Side-chain swaps in a nanobody against acetyltransferase MshD

The nanobody covered a largely helical face of the acetyltransferase MshD, where hydrophobic side chains and exposed backbone lay between charged residues. All structures and outcomes here were computed, and none came from an assay.

Target sequence, possibly a single domain: MEQLVMRWTNDGSPAVMPQVPEGLGLTALPEMKDGVEQWLDVVQYGLSEGRQGREYYDTVMVGRENYDAQYCYLITDGDRAAATVTVIFDNAKADGYIHMVACREEYRGRGIGTYMNALSVWLLKTHGMKTAYLTTDDWRIPAIKSYLRAGFTPDLSTDDFRARWEKILSGIGKR

Starting nanobody: DVQLVESGGGLVQPGGSLRLSCAASESIDDADFDAWYRQGPGEQRELVAVIIGTGNSNYADSVKGRFTISRDNAKNMVYLLMSNLRPEDTAVYYCNRGSSGPWGQGTQVTVSS

Predicted structure:
């Protein structure tokens, strides 16, 4: 089943640099000791099937057009990566892509997802992106809610997407 | 539950315009999103437009460029401005912000010569 798409458009409002959650840090992958190995540890939480080797990183990150490791971020707890998010910039189209969002299970519920979304939007704006997108799955309801709050709208471009988004949105509008 | 009441529908000729209104009983500035749906004769309800808290919006391809969703948080209103209407836009239009809770009665839009 094709992944759902959510879209962002720069509204011209000022970029707001988010504060990292208390007790945690932010590190770009090249600045992190054993960064790729730590990234592989984190992405197994909801993205990869089990712990993968370096070839997985090479395929899904290095092999991706416009990937630059300095925009692959790790949210850190001391020397340990707790979460990751990557932003990819297509400067020719002024279009961004939010890639490979993951958070270790024990770090969920601490505002890290909200922070990573705010960081991503800050990066999109400060790098001059006019638009951006991400892909997600129908069952990732907390992530979808956080993407909506960060300014991402459902892509309604196909009948399949519209039917799936109707079902999802019908389920999340009330508390 | 928040009550949503649709209004502004009517009979209009092809190429005409209508502005639909959705009144909310409580403030909408904390809502994750607001959306307009429509259900044509013998058809399933379909999502046609969505607007989120930041003001960003998106549309079904069939209405893109012709319909505009907007919010007025001060009045607790959501609007759907429909222009260049076509016979296939004939439907009962509903606003909703989520869950399988009660849909309103909707507002009928009929596009016919």
């Amino acid at each position: 089943m094709e992944q759902l798409v959510m879209r962002w458009t720069n509204d011209g409002s000022p970029a707001v640099m988010p504060q990292v959650p208390e007790g945690l840090g932010l590190t770009a992958l090249p600045e992190m000791k054993d960064g790729v190995e730590q990234w592989l540890d984190v992405v197994q939480y909801g993205l990869s099937e089990g712990r993968q080797g370096r070839e997985y990183y090479d395929t899904v990150m290095v092999g991706r057009e416009n990937y630059d490791a300095q925009y692959c971020y790790l949210i850190t707890d001391g020397d340990r990566a707790a979460a990751t998010v990557t932003v990819i910039f297509d400067n020719a189209k002024a279009d961004g892509y939010i890639h490979m969002v993951a958070c270790r299970e024990e770090y969920r519920g601490r505002g890290i997802g909200t922070y990573m979304n705010a960081l991503s939007v800050w990066l999109l704006k400060t790098h001059g992106m006019k638009t951006a997108y991400l892909t997600t799955d129908d069952w990732r309801i907390p992530a979808i809610k956080s993407y909506l709050r960060a300014g991402f709208t459902p892509d309604l471009s196909t009948d399949d997407f519209r039917a799936r988004w109707e079902k999802i949105l019908s389920g999340i509008g009330k508390r | 539950d928040v009550q949503l009441v649709e209004s502004g529908g009517g009979l209009v000729q092809p190429g005409g315009s209508l502005r639909l209104s959705c009144a909310a009983s409580e403030s909408i500035d904390d809502a994750d999103f607001d959306a307009w749906y429509r259900q044509g004769p013998g058809e399933q309800r379909e999502l046609v437009a969505v607007i989120i808290g930041t003001g960003n919006s998106n549309y079904a391809d069939s209405v893109k460029g012709r319909f505009t969703i907007s919010r007025d948080n001060a009045k607790n209103m959501v609007y759907l401005l429909m222009s260049n209407l076509r016979p296939e836009d004939t439907a009962v239009y509903y606003c909703n912000r989520g869950s399988s809770g009660p849909w309103g009665q909707g507002t009928q839009v009929t596009v016919s010569s």

Numbering is sequential along each chain and follows no antibody scheme. At the outset, the binder's CDR2 lay along the target's Leu148 and its loop from Gly151 to Pro154, while Phe33 of CDR1 rested on target Leu169, Ile172 and Gly173. Framework Leu47 met target Leu156, Trp165 and Glu166. Salt bridges joined binder Asp32 and Glu46 to target Arg149 and Arg162, respectively. Every swap was made in the binder, and each variant was built on and compared with the current lead, initially the starting design.

Variant 1. S99R replaced a CDR3 serine that grazed target Ser170, Gly173 and Lys174. The variant was inferior by the score and was dropped. It had no reliable pose, but a long, positive side chain may have been awkward so near the target's helix and its lysine.

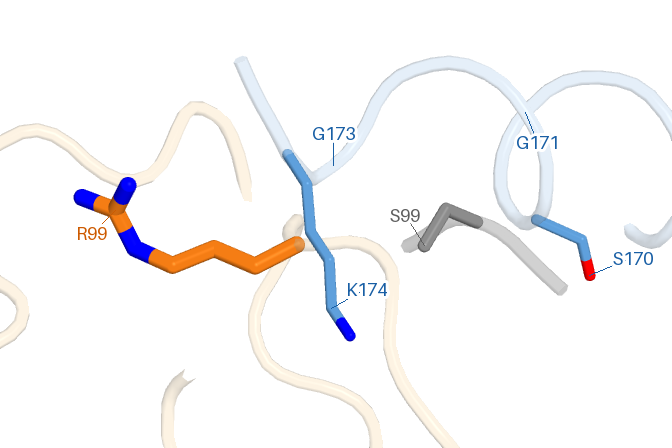
S99R overlaid on the earlier pose near Ser170, Gly173 and Lys174, with the old side chain gray, the new one orange and target residues blue. Here and below, any dashes link polar atoms that lie close in one sampled model; some don't hold up in repeat predictions, and the text doesn't count them.

Variant 2. Y59I changed a CDR2 tyrosine in light contact with target Leu156, and S99Y changed the serine beside target Ser170, Gly173 and Lys174. By the score, the pair was far inferior and was discarded. No convincing placement emerged. Bulk at position 99 was again a suspect, although losing Tyr59 could also have mattered.

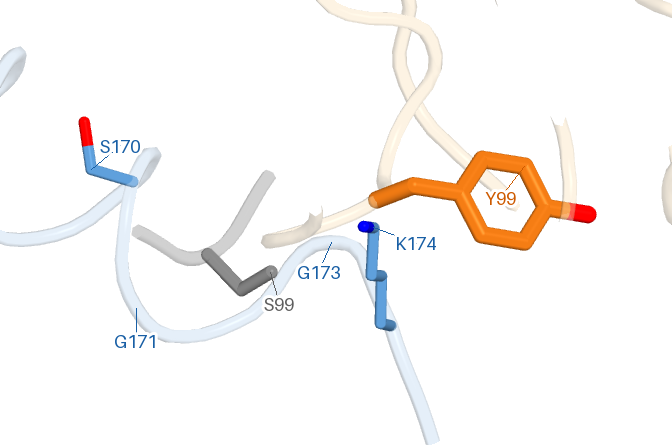
S99Y overlaid on the earlier pose near target Ser170, Gly173 and Lys174.

Variant 3. S57A removed a CDR2 hydroxyl from a residue that brushed target Thr153, while G101F put a ring on a CDR3 glycine with no lasting target contact. The score judged this variant inferior, leaving the current lead in place. Its pose was uncertain, and the effects of the two swaps could not be separated here.

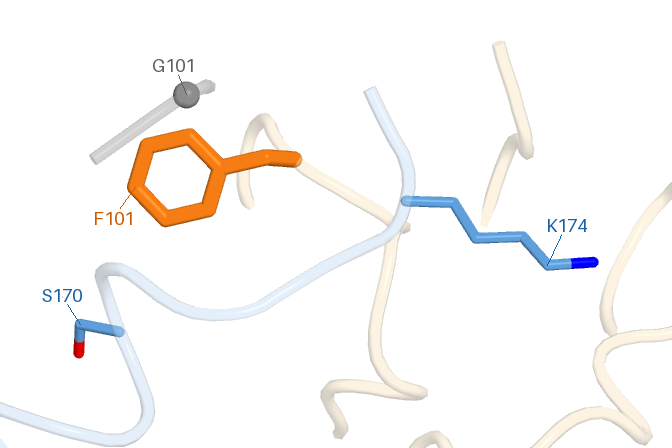
G101F with target Ser170 and Lys174.

Variant 4. V50A shortened a CDR2 valine that sat against target Pro154. The result was far inferior by the score and was not kept. The complex could not be modelled with confidence. Valine's two methyl groups probably filled space beside the proline ring that alanine left empty.

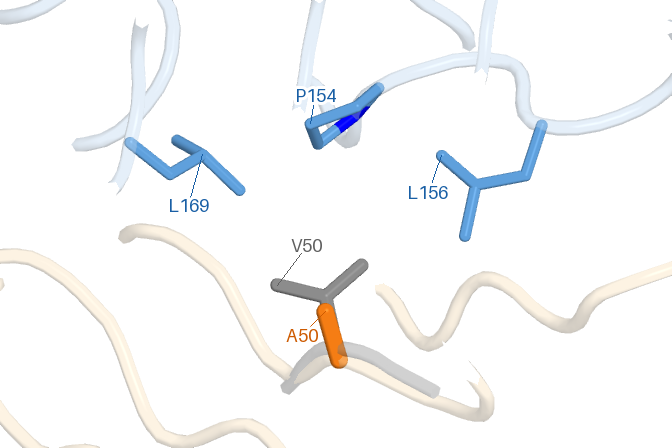
V50A overlaid on the earlier pose near target Pro154, Leu156 and Leu169.

Variant 5. N58Q lengthened a CDR2 asparagine that lay against target Pro154 and hydrogen-bonded to its backbone. This proved far inferior by the score, so the current lead stood. No dependable pose was found. Glutamine has the same amide, but its extra methylene may have been too much to fit against the target loop.

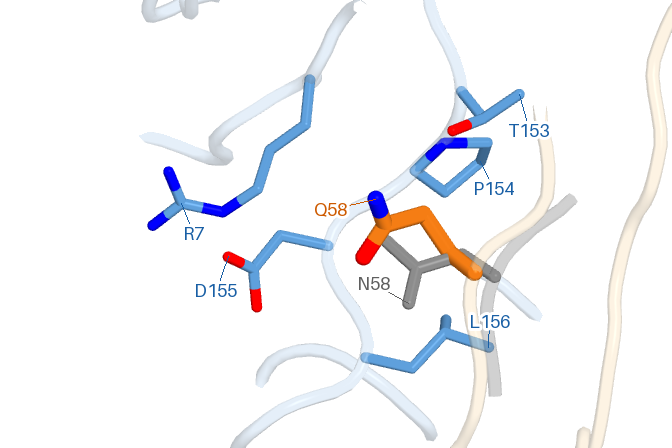
N58Q with target Thr153, Pro154, Asp155 and Leu156.

Variant 6. F33Y added a hydroxyl to the ring resting on target Leu169, Ile172 and Gly173, and N56I replaced a CDR2 asparagine hydrogen-bonded to the backbone of target Gly151. Far inferior by the score, the variant was set aside. Its placement was unresolved. A hydroxyl among hydrophobic groups and a side chain unable to hydrogen-bond were both plausible causes.

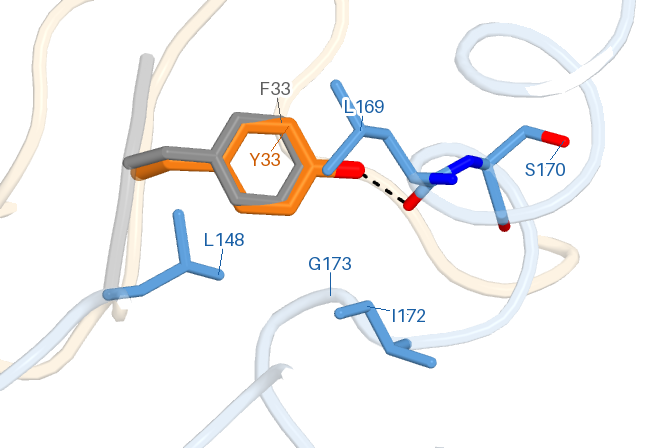
F33Y with target Leu148, Leu169, Ile172 and Gly173.

Variant 7. N56P replaced only the asparagine bonded to the backbone of target Gly151. The score rated it far inferior, and Asn56 stayed. Again there was no trustworthy pose. Like isoleucine, proline lacks the side-chain amide, which suggested that the bond mattered, though proline could also have distorted CDR2.

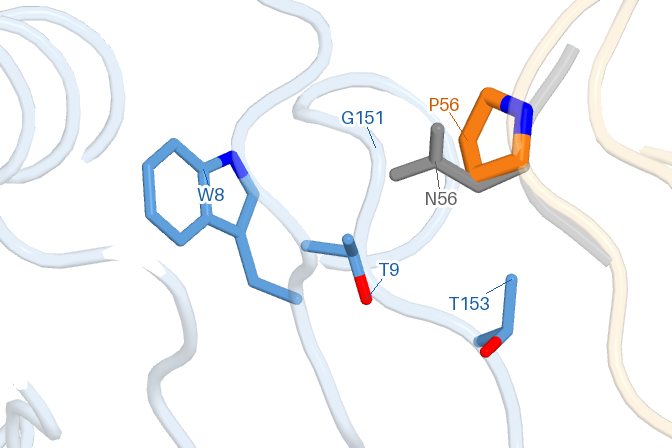
N56P with target Trp8, Thr9, Gly151 and Thr153.

Variant 8. D29A neutralized a CDR1 aspartate that made no steady contact, and N58A removed the amide bonded to the backbone of target Pro154. Superior by the score, this variant became the current lead. Ala29 stayed off the target, while Ala58 settled against target Leu156. Binder Phe33 lost its contact with target Gly173, and binder Ile52 its contact with target Phe152. Given the glutamine result, position 58 seemed to need a compact residue more than a hydrogen bond, but neither swap could be credited alone.

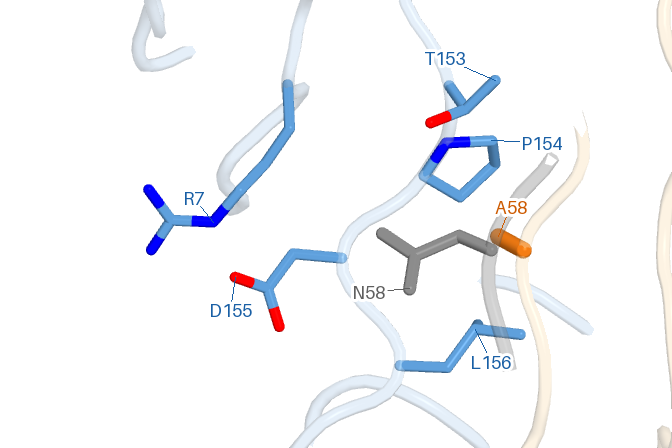
N58A with target Thr153, Pro154, Asp155 and Leu156.

Variant 9. S100L enlarged a CDR3 serine that had no persistent partner on the target. The score was essentially unchanged, and the swap was not adopted. Leu100 did lie against target Lys174, but touching a flexible, probably exposed lysine may have buried too little surface to help.

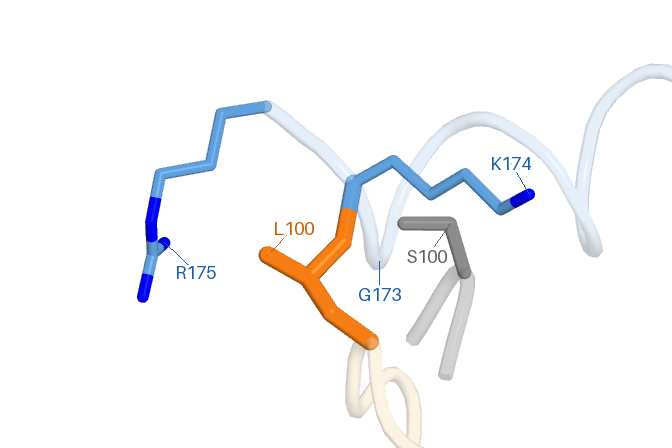
S100L near target Gly173, Lys174 and Arg175, with the old binder laid onto the new pose.

Variant 10. I52V trimmed one methyl group from the CDR2 isoleucine nestled against target Leu148, Gly151 and Thr153. The variant was far superior by the score and took over as the current lead. Val52 kept all those partners. Elsewhere, binder Leu47 gained contact with target Leu169, and binder Trp103 with target Ser170. The smaller side chain probably let the nanobody seat more closely, improving the fit well beyond the swapped position.

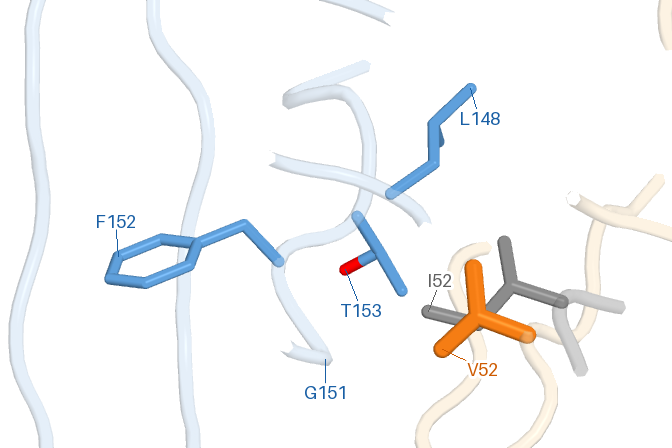
I52V with target Leu148, Gly151, Phe152 and Thr153.

Variant 11. A29S and D34M altered two CDR1 residues, neither in regular contact with the target. Together they were inferior by the score, and both were abandoned. The new residues stayed clear of the target too, so the contacts did not explain the decline.

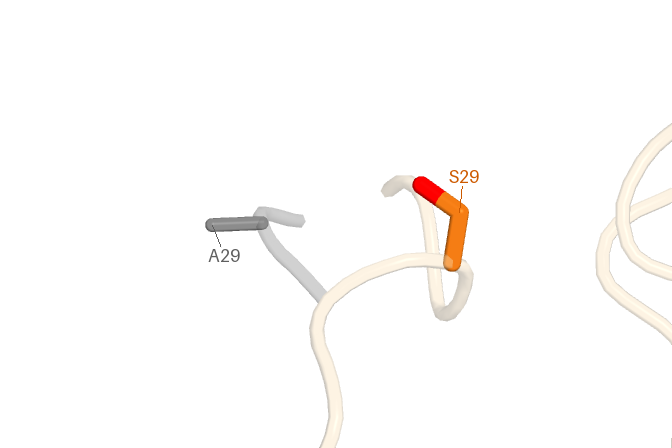
A29S, with the old binder laid onto the new pose and no target residue close enough to draw.

Variant 12. S57A was paired with S100V, replacing serines that skimmed target Thr153 and Gly173, respectively. The pair was level with the current lead by the score and was not retained. Ala57 still brushed Thr153, and Val100 lightly touched Gly173 and Lys174. As with leucine, a hydrophobic group at position 100 appeared to offer little.

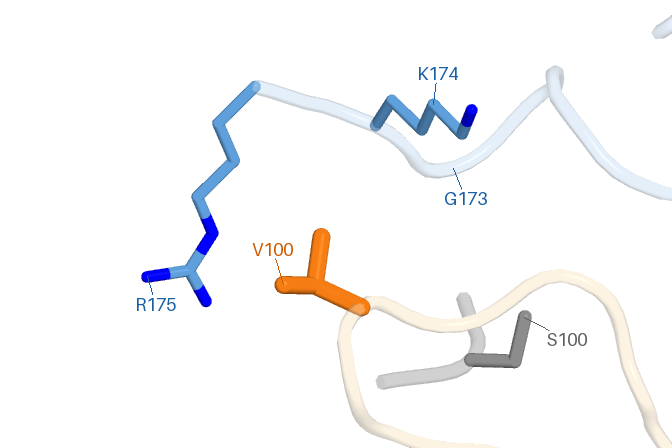
S100V with target Gly173, Lys174 and Arg175.

Variant 13. G53S gave a side chain to a CDR2 glycine without a stable target contact. By the score it made no real difference, and the current lead remained. Ser53 just reached target Arg149, presumably too lightly to count.

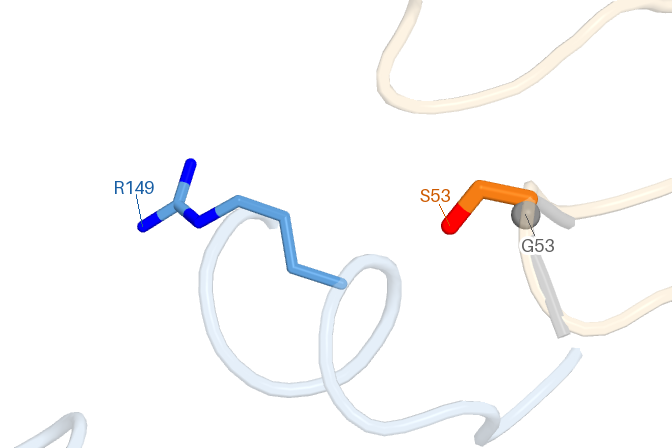
G53S with target Arg149.

Variant 14. S57A alone changed the serine at the edge of target Thr153. It scored about the same and was not carried forward. Ala57 kept the faint contact, while binder Asp61 lost touch with target Ser157. The hydroxyl looked dispensable, which pointed to G101F as the likelier problem in variant 3, although that had a different background.

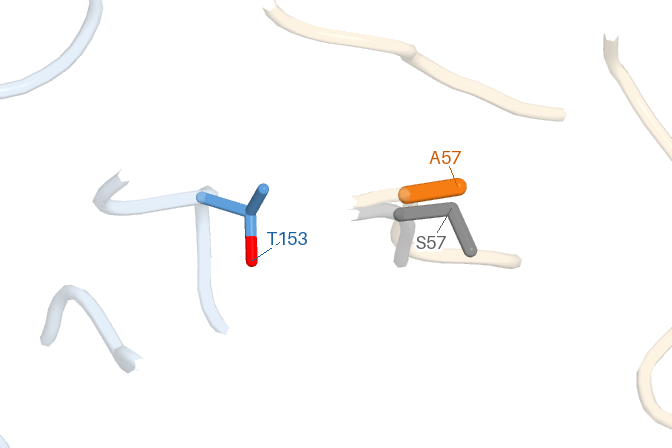
S57A with target Thr153.

Variant 15. G53S, at the glycine lacking a steady contact, was combined with S99G, which stripped the side chain from a serine grazing target Gly173. The combination was superior by the score and became the current lead. Ser53 again brushed target Arg149, and Gly99 formed a backbone-to-backbone hydrogen bond with Gly173. Binder Ser100 also came to rest on Gly173, though binder Leu47 lost target Leu169. Since G53S alone had been neutral, S99G was the likely source of the gain. Glycine probably let CDR3 approach the helix, consistent with the poor showing of the arginine and tyrosine variants.

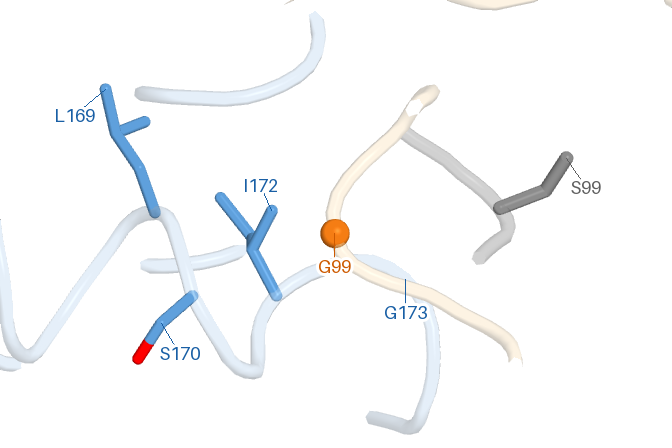
S99G near target Leu169, Ser170, Ile172 and Gly173, with the old binder laid onto the new pose.

Variant 16. S53A and S57T replaced serines in glancing contact with target Arg149 and Thr153, respectively. The score hardly moved, so neither was kept. Ala53 no longer reached the arginine, Thr57 still skimmed the threonine, and binder Val50 lost a contact with target Leu169. Both swapped positions seemed peripheral.

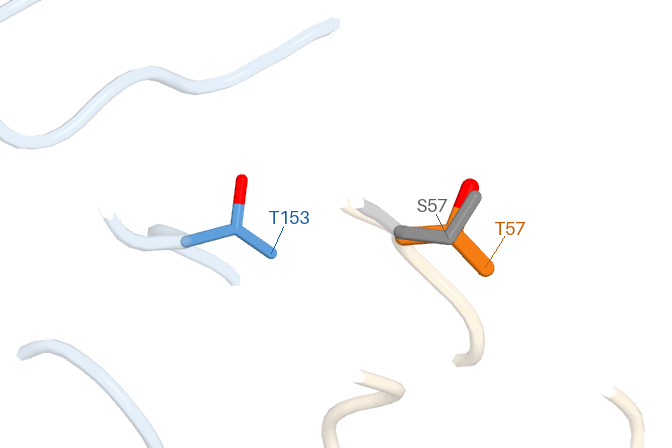
S57T with target Thr153.

Variant 17. S57A was tried on the current lead, where the serine still lightly touched target Thr153. The two were comparable by the score, and Ser57 stayed. Alanine made the same slight contact, again suggesting that the hydroxyl contributed little.

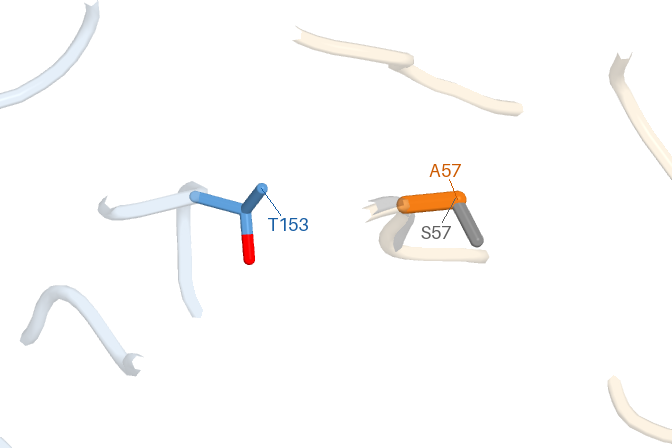
S57A beside target Thr153.

Variant 18. F33Y changed the ring lying on target Leu148, Leu169 and Ile172, while V52T made polar the valine against target Leu148, Gly151 and Thr153. This variant was far inferior by the score and was rejected. Tyr33 hydrogen-bonded to the backbone of Leu169 and still lay on Leu169 and Ile172, but lost Leu148. Thr52 only skimmed its neighbors. Binder Leu47 lost target Trp165, binder Val50 lost Leu169, and the bond from binder Gly99 to target Gly173 vanished. Hydroxyls at these hydrophobic sites probably unsettled the whole interface, though the share of each swap was unknown.

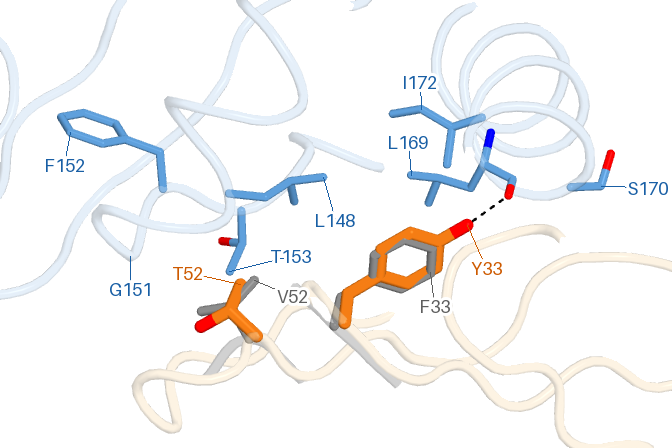
F33Y and V52T with target Leu148, Gly151, Thr153, Leu169 and Ile172.

The best design overall was variant 15, carrying D29A, I52V, G53S, N58A and S99G. It was far superior to the start by the score, and its interface was predicted with confidence.

Final nanobody: DVQLVESGGGLVQPGGSLRLSCAASESIADADFDAWYRQGPGEQRELVAVIVSTGNSAYADSVKGRFTISRDNAKNMVYLLMSNLRPEDTAVYYCNRGGSGPWGQGTQVTVSS

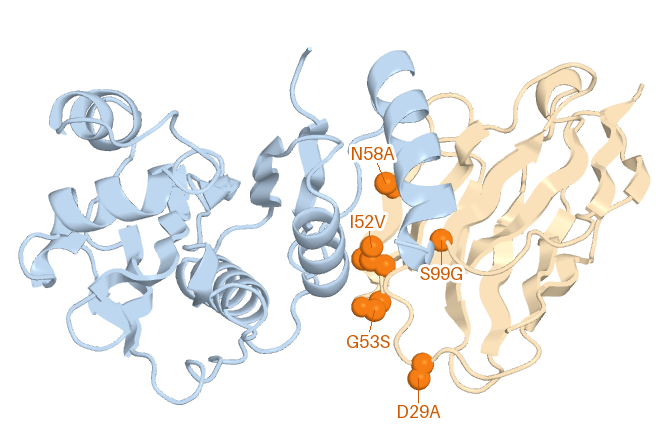
The final complex, with the target pale blue, the binder pale orange and side chains that differ from the start as orange spheres.

For this target, the predictions favored a closely fitted hydrophobic core: binder Phe33 on target Leu148, Leu169 and Ile172, Val50 on Pro154 and Leu169, and Val52 on Leu148, Gly151 and Thr153. They also favored an amide at binder position 56, where asparagine bonded to the backbones of target Thr9 and Gly151, and glycine at 99, which joined binder Gly98 in backbone bonds to target Gly173. Compact alanine appeared to suit position 58.

The final model also kept the salt bridges from binder Asp32 and Glu46 to target Arg149 and Arg162, and framework contacts through binder Tyr37, Leu47, Asp61 and Trp103, none of which was varied. Binder positions 53, 57 and 100 tolerated modest changes without benefit. The predictions argued against shrinking Val50, lengthening residue 58, replacing Asn56 or putting bulk at 99. On the weaker evidence of paired swaps, they also disfavored hydroxyls at 33 and 52 and a large ring at 101.